Designing a minibinder against the transcriptional regulator CymR

Our target was CymR, a helix-turn-helix transcriptional regulator from Atribacterota: MKISTRARYGLRLLVDLAEHSGKDPVKLKDISRRQNISLNYLRQLIMPLESNNIVRSIRGNRGGYLLGKKPEEINLLDIMNLLEGPMNLVDCVHNKNLCQISDTCPTRKIWVEISEKMEQSLSQRSLKDLMENNEILN

Our starting point was a minibinder of 87 residues: SEQEFSRKFLDVLDKYNPELLKGEEEVKNSPGADKADDEGDELFDELSKLYKEFYKKGIDPETEDAEKKIGEYMNRALEILEKYKNQ

A model of the two together, with the target as the first chain:
């Protein structure tokens, strides 16, 4: 299993936004420049984030984006599920019907367990935990 | 589900329209950069409105086939992408 650019760049977008959004909205062009991510790719990633109230858009010439929730309220598993879908080490982890012996397969049990531990680890972390120094962000 | 819609929508954008990424780079290096930027903004405005429409309406699991409704929105996204493909 490999974490795609959606998750990596989506989380970098959110961290950059959290670190640079003071009173003024942050423009995607500025995030694109700082993070070296194409502007069009950021435009794609931000659509689900805005629709799920993770970010909020401000219209106009002085517009841009702000976080729609506090960093400690933005759960990493939720972001991963939104951008990547469920975390599966193999295709049969969340779909027993893909393999005829899935109910009795000893290796499937191990992959299910590991996948659940990965999801649990992400669910215990927020965007705040990714920022460089949590004491600064209070 | 909302996660299924989001994943499929991003899949469509990533795979169907590679010119979105190429167009941005070409715009920076091209004499017509301002005009191409305006057309790119319109494309993403239309896609964003479509995405927001899905979330605003939602899908009623008791009365609607979620797979069919998501498919209808993916077809509309493809139509928008085709509209701007050669511009």
């Amino acid at each position: 299993m490999k974490i795609s650019t959606r998750a990596r760049y989506g989380l970098r977008l959110l961290v950059d936004l959290a670190e640079h959004s003071g009173k003024d909205p942050v423009k995607l062009k500025d995030i694109s420049r700082r993070q070296n991510i194409s502007l069009n790719y950021l435009r794609q990633l931000i659509m689900p984030l805005e629709s799920n109230n993770i970010v909020r858009s401000i219209r106009g010439n002085r517009g841009g984006y702000l976080l729609g929730k506090k960093p400690e309220e933005i759960n990493l598993l939720d972001i991963m599920n939104l951008l990547e879908g469920p975390m599966n080490l193999v295709d049969c982890v969340h779909n027993k019907n893909l393999c005829q012996i899935s109910d009795t397969c000893p290796t499937r049990k191990i992959w299910v367990e590991i996948s659940e531990k990965m999801e649990q680890s992400l669910s215990q972390r927020s965007l705040k935990d990714l920022m460089e120094n949590n004491e600064i962000l209070n | 589900s909302e996660q299924e819609f989001s994943r499929k929508f991003l899949d469509v954008l990533d795979k169907y329209n590679p010119e979105l990424l190429k167009g941005e780079e070409e715009v920076k290096n091209s004499p017509g950069a301002d005009k191409a930027d305006d057309e790119g903004d319109e494309l993403f405005d239309e896609l964003s409105k479509l995405y927001k429409e899905f979330y605003k309406k939602g899908i009623d699991p008791e009365t609607e086939d979620a797979e069919k409704k998501i498919g209808e929105y993916m077809n509309r996204a493809l139509e928008i992408l085709e509209k701007y493909k050669n511009q």

Let's begin with the site, a largely helical surface that the binder met with two helices of its own. Its first helix lay against the target's Arg6, Gln44 and the stretch from Asn81 to Gly85, while its second ran along the target from Asn40 to Asn52. Every structure here was computed, and every change in binding reflects a model's assessment of the interface rather than a measurement.

Variant 1. Grafting L47F onto the starting design loosened its predicted grip on the target. Leu47, in the binder's second helix, had rested against the target's Met47. With phenylalanine there, the binder could not be placed reliably, so we can only suspect that the rigid ring was too bulky. Leucine stayed.

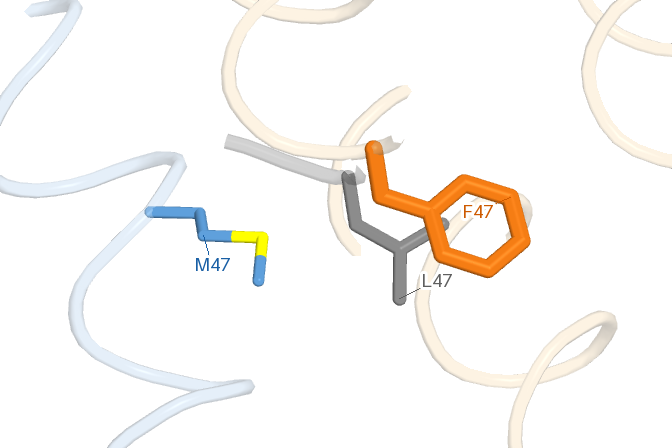
L47F is laid onto the earlier pose beside the target's Met47, with the old side chain gray, the new one orange and the target's residues blue. Here and below, any dashes link polar atoms that lie close in one sampled model; some don't hold up in repeat predictions, and the text doesn't count them.

Variant 2. When D14G was modeled, the complex was destabilized, and the mutation was dropped. Asp14, in the binder's first helix, had formed a salt bridge with the target's Arg6. The variant gave no trustworthy structure, but glycine has no charge and tends to loosen helices, and either could have mattered.

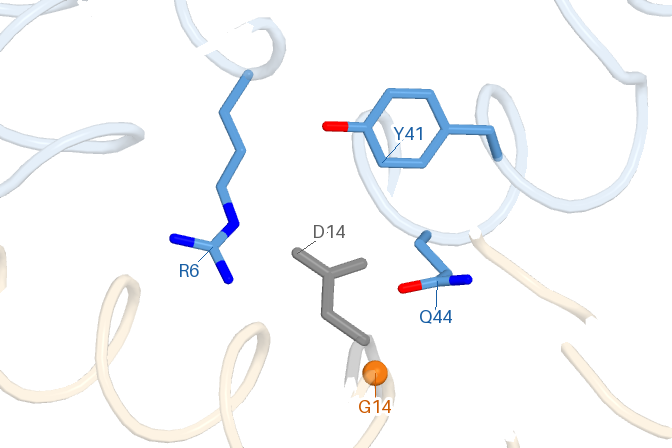
D14G is shown with the target's Arg6, Tyr41 and Gln44.

Variant 3. Once D41E was introduced, the predicted interaction strengthened, and this became the current lead. Asp41, in the binder's second helix, had made a salt bridge with the target's Arg43, which the longer glutamate only brushed. But hydrogen bonds appeared elsewhere: from the binder's Asp14 to the target's Gln44, and from the backbones of the binder's Lys22 and Asp37 to the target's Ser38 and Arg43, respectively. Giving up the bridge may have let the wider interface settle.

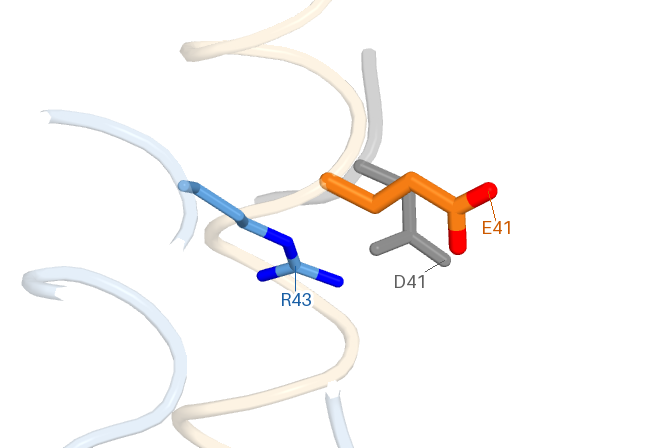
D41E is shown beside the target's Arg43.

Variant 4. Adding E25R to the current lead improved its computed hold, and the mutation was carried forward with D41E. Glu25, late in the binder's first helix, had hydrogen-bonded to the target's Tyr9, whereas arginine merely grazed the target's Asn36 and Ser38. The binder's Arg7 also left the target's Gly85, and the binder's Lys22 lost its backbone bond. These contacts don't explain the gain.

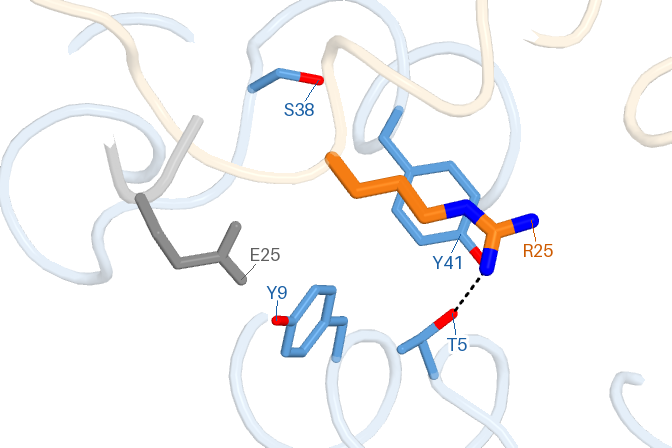
E25R is shown with the old binder laid onto the new pose, near the target's Thr5, Tyr9, Ser38 and Tyr41.

Variant 5. When G40S was modeled, the complex became less stable, so glycine remained. Gly40, in the binder's second helix, had sat just within reach of the target's Asn40 and Arg43. Serine added a hydrogen bond to that asparagine. A polar group has to shed water to make such a bond, and perhaps the exchange didn't pay here.

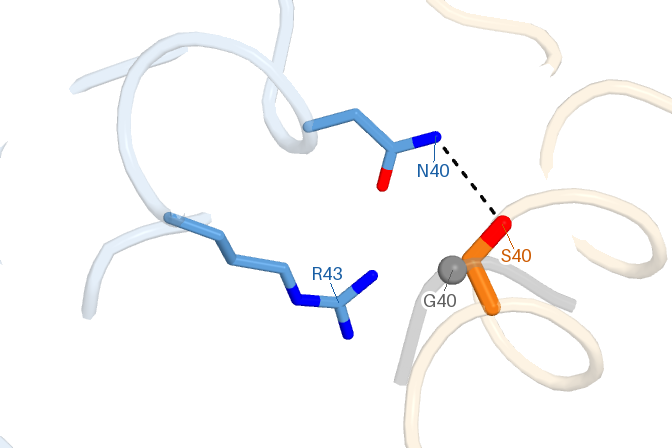
G40S appears with the target's Asn40 and Arg43.

Variant 6. With D14W in place, the predicted interaction weakened sharply, and the lead stood. The binder's Asp14 had by now been engaging the target's Arg6 through a salt bridge and its Gln44 through a hydrogen bond. Tryptophan yielded no dependable arrangement of the complex. A large, neutral ring was presumably a poor substitute for a small acid between those polar partners.

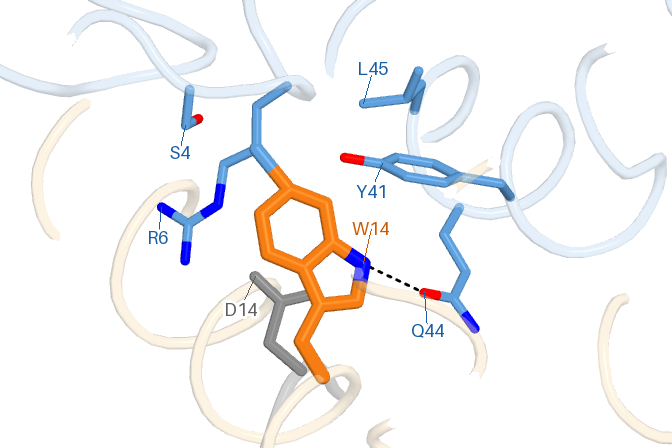
D14W appears among the target's Ser4, Arg6, Tyr41, Gln44 and Leu45.

Variant 7. Grafting V27S onto the current lead left its predicted grip about the same, and the mutation was not kept. Val27, in the binder's first helix, had leaned on the target's Asn36, while serine found no lasting partner. Nearby gains may have compensated: the binder's Gly23 bonded backbone to backbone with the target's Ser38, and the binder's Arg25 settled against the target's Asn36 and Ile37.

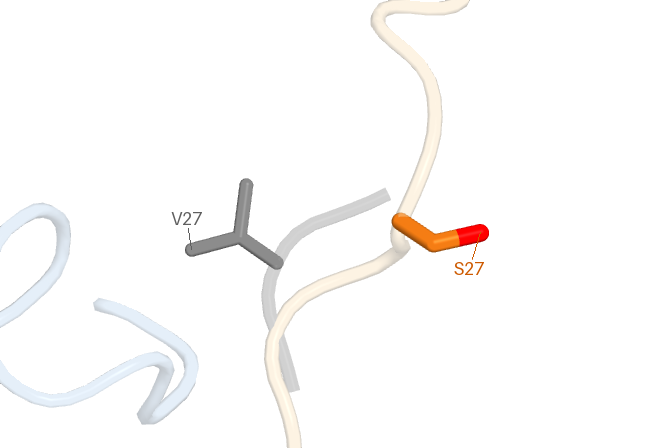
V27S is shown with the old binder laid onto the new pose and no target residue close enough to draw.

Variant 8. When G40H was modeled, the complex was destabilized, and glycine again stayed. Where the binder's Gly40 had hardly met the target, histidine pressed against the target's Asn40 and hydrogen-bonded to it. Meanwhile, the binder's Asp14 lost its bond to the target's Gln44. As with serine, the new bond apparently cost more than it returned.

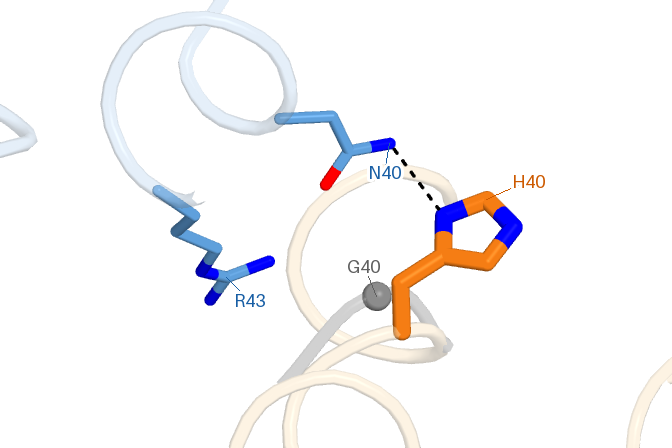
G40H is drawn with the target's Asn40 and Arg43.

Variant 9. Once E41D was introduced, the computed interaction weakened greatly, so glutamate was retained. This reversal restored the salt bridge to the target's Arg43. However, the binder's Asp14 lost its hydrogen bond to the target's Gln44, and the binder's Asp37 came away from the target's Leu39. The shorter acid seemed to secure its bridge at the expense of the surrounding fit.

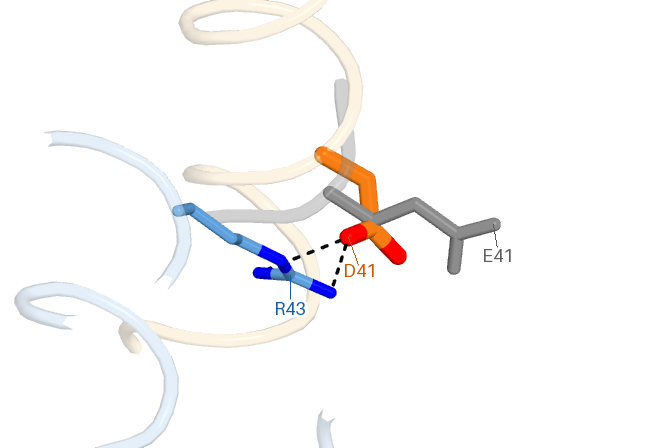
E41D is drawn next to the target's Arg43.

Variant 10. Putting E41S into the current lead loosened its predicted hold considerably, and it was set aside. Serine, like glutamate, only skimmed the target's Arg43. The binder's Ser6 gained packing against the target's Leu82, and the binder's Tyr55 moved its hydrogen bond from the target's Asn52 to the backbone of neighboring Ser51. So simply avoiding the bridge was not enough. Glutamate's combination of length and negative charge may have been what counted.

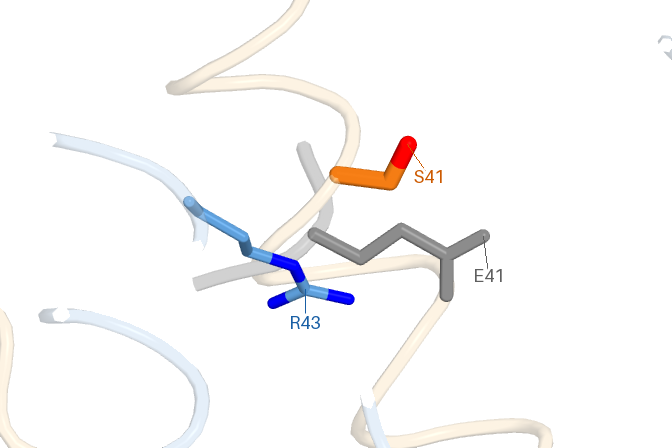
E41S is shown with the target's Arg43.

Variant 11. When E26D was modeled, the complex was essentially unaffected, and the lead did not change. Glu26, in the binder's first helix, had made only glancing contact with the target's Asn36, and aspartate made none that lasted. Shortening a peripheral side chain while preserving its charge probably left little to lose.

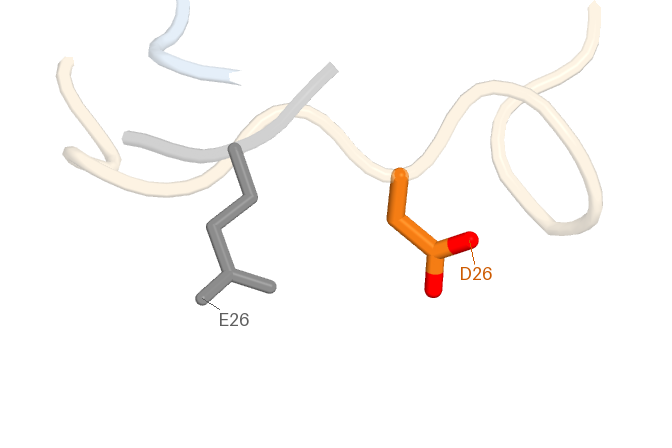
E26D appears with the old binder laid onto the new pose and no target residue within drawing distance.

Variant 12. After D11Q went in, the predicted interaction weakened, so aspartate stayed. Asp11, in the binder's first helix, had joined Asp14 in forming salt bridges with the target's Arg6. Neutral glutamine found no steady partner, and the binder's Leu47 also slipped off the target's Met47. This suggested that the arginine was best served by having both acids nearby.

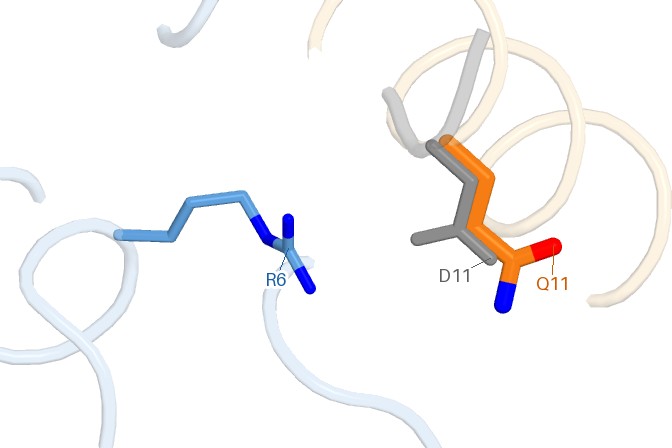
D11Q appears beside the target's Arg6.

Variant 13. Grafting L13M onto the current lead greatly improved its predicted grip, and this variant took over as lead. Leu13, in the binder's first helix, had lain against the target's Gln44; methionine kept that contact and also reached the target's Met47. The binder's Glu2 and Asn17 gained hydrogen bonds to the target's Asn52 and Gln44, respectively, and the binder's Arg7 returned to the target's Gly85. In exchange, the binder's Phe9 and Ser48 left the target's Met47, and the binder's Asp14 lost its bond to the target's Gln44. A longer, unbranched, flexible side chain plausibly fitted this surface better.

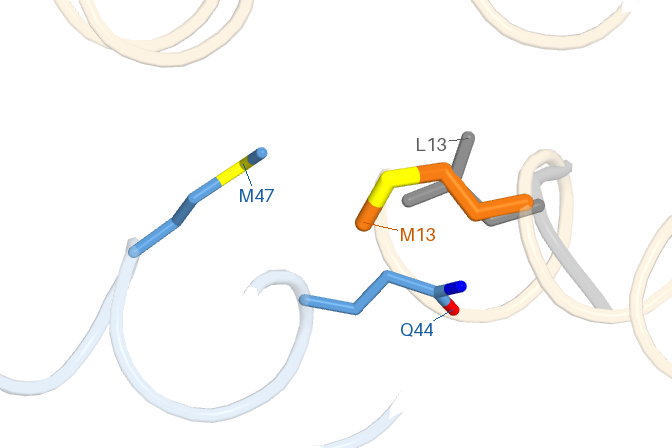
L13M is shown with the target's Gln44 and Met47.

Variant 14. When L10D was modeled, the complex lost stability, and leucine was kept. Leu10, in the binder's first helix, had nestled against the target's Arg6, Gln44 and Leu83, with its backbone hydrogen-bonded to the arginine. Aspartate held on to the arginine alone and formed a salt bridge, but the binder's Asp11 lost its own. Among other changes, the binder's Lys49 came near the like-charged Arg59 of the target. Another acid apparently could not replace nonpolar packing.

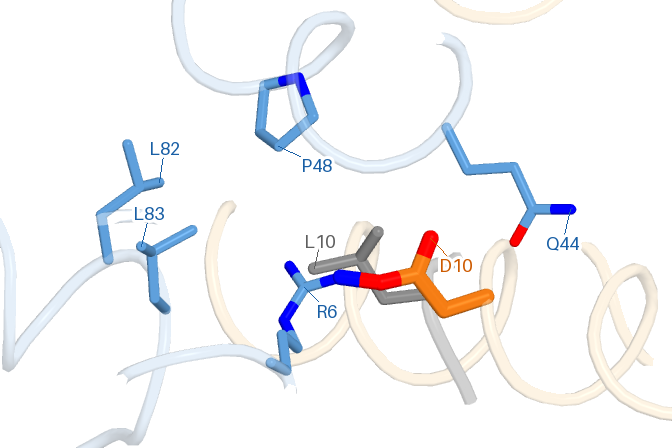
L10D is drawn among the target's Arg6, Gln44, Pro48, Leu82 and Leu83.

Variant 15. Once L20A was introduced, the predicted interaction became much weaker, and the variant was discarded. Leu20, in the binder's first helix, had only lightly touched the target's Asn40 and Gln44, and alanine made no stable contact. Yet the whole binder shifted: its Ser6 and Leu10 moved onto the target's Pro48, while its Glu2, Gln3 and Arg7 lost the target's Asn52, Asn81 and Glu84, respectively. Leucine may have been supporting the binder's own fold, and so positioning other residues.

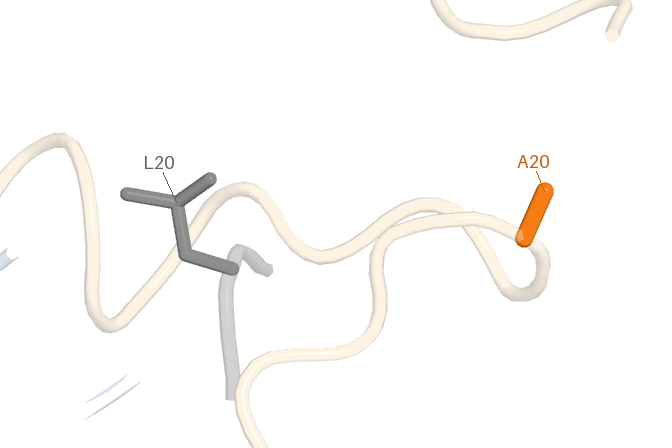
L20A is shown with the old binder laid onto the new pose and no target residue near enough to include.

Variant 16. Adding D14Y to the current lead severely loosened its computed grip, so aspartate remained. The salt bridge from the binder's Asp14 to the target's Arg6 gave way to a faint touch, and the binder moved. Its Leu10 lost the backbone bond to that arginine, and both its Leu10 and Asn17 lost contacts with the target's Gln44. Together with glycine and tryptophan, tyrosine pointed to a need for a compact acid here.

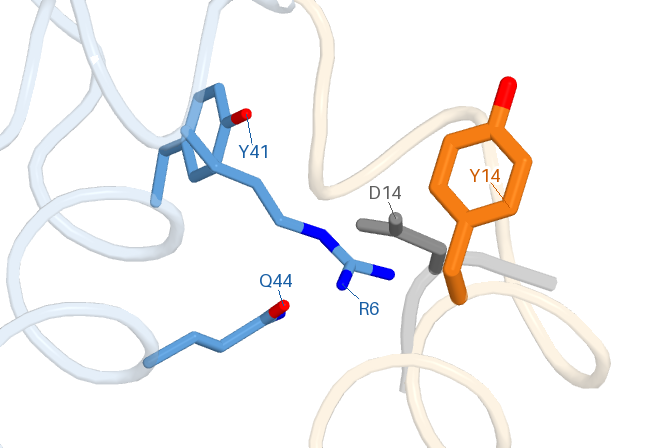
D14Y appears with the target's Arg6, Tyr41 and Gln44.

Variant 17. When G40L was modeled, the complex was about as stable as before, and the mutation was not adopted. Glycine had grazed the target's Arg43, and leucine grazed both that residue and the target's Asn40. The binder's Ser6 gained contact with the target's Pro48, while the binder's Glu24 lost a bond to the asparagine's backbone. Polarity, more than size, may therefore have hurt serine and histidine, though they were tried on an earlier lead.

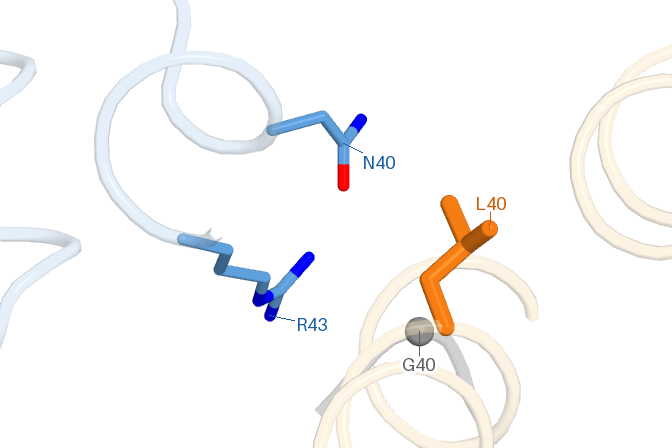
G40L is shown near the target's Asn40 and Arg43.

Variant 18. Once E41D was introduced into the lead carrying L13M, the predicted interaction weakened sharply, and glutamate stayed. Aspartate again turned a light touch on the target's Arg43 into a salt bridge. The binder shifted, gaining some packing, including its Phe9 against the target's Met47, but the start of its first helix lost contacts with the target's Asn52, Asn81 and Glu84. Again, the local bridge seemed to compete with the broader fit.

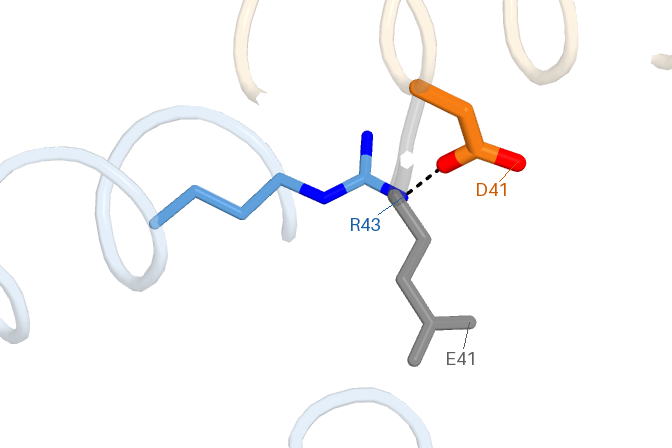
E41D appears alongside the target's Arg43.

Variant 19. Grafting K52Y onto the current lead left its predicted hold largely unchanged, and lysine was retained. Lys52, in the binder's second helix, had formed a salt bridge with the target's Glu50, whereas tyrosine just brushed the target's Ser51. That bridge probably contributed little, as is common when water competes for the charges.

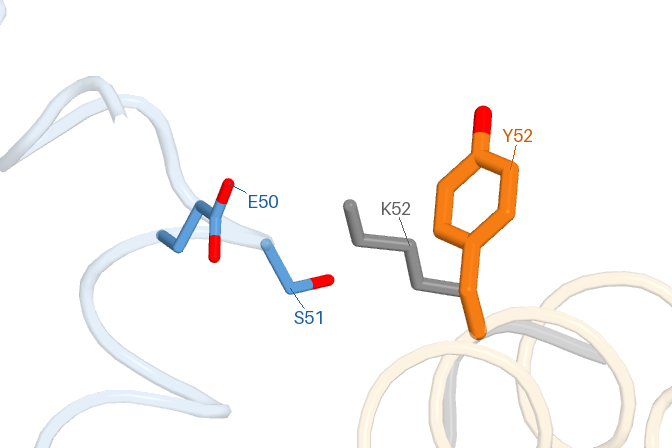
K52Y is drawn with the target's Glu50 and Ser51.

The best design overall carried D41E, E25R and L13M. It was predicted to bind far better than the starting design, and its interface was modeled with confidence.

This was its sequence: SEQEFSRKFLDVMDKYNPELLKGEREVKNSPGADKADDEGEELFDELSKLYKEFYKKGIDPETEDAEKKIGEYMNRALEILEKYKNQ

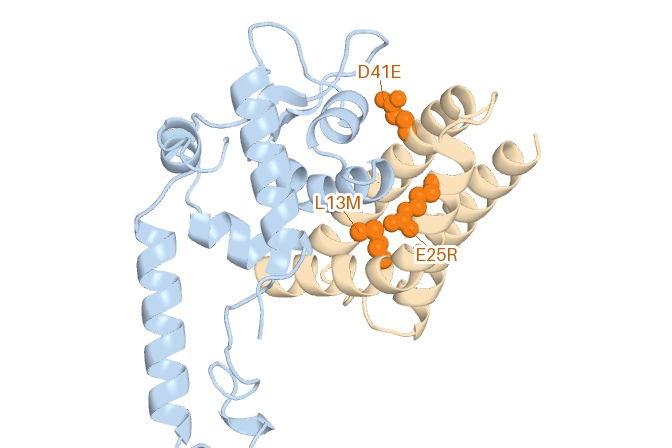
The whole final complex shows the target in pale blue and the binder in pale orange, with side chains that differ from the start as orange spheres.

So what did this target want from a binder? Around the target's Arg6, the predictions favored aspartates at binder positions 11 and 14, with a nonpolar leucine at 10. Across the target's Gln44 and Met47, they favored a flexible methionine at 13. The binder's Phe44, Leu47 and Tyr51 completed the hydrophobic cover of the target's Met47, though of these only the leucine was varied. The final model also paired the binder's Asp34 and Asp37 with the target's Lys29, and the binder's Glu24 with the target's Ser38 to Asn40, all positions left untested.

The predictions also favored several binder residues that scarcely met the target: leucine at 20, arginine at 25, and glutamate rather than aspartate or serine at 41. Positions 26, 27 and 52 tolerated the substitutions tried. What the predictions argued against was removing the acids facing the target's Arg6, putting an acid at binder position 10, shrinking 20, or placing a polar side chain at 40 or an aromatic ring at 47. Above all, they favored preserving the fit of both binder helices over gaining a single salt bridge or hydrogen bond.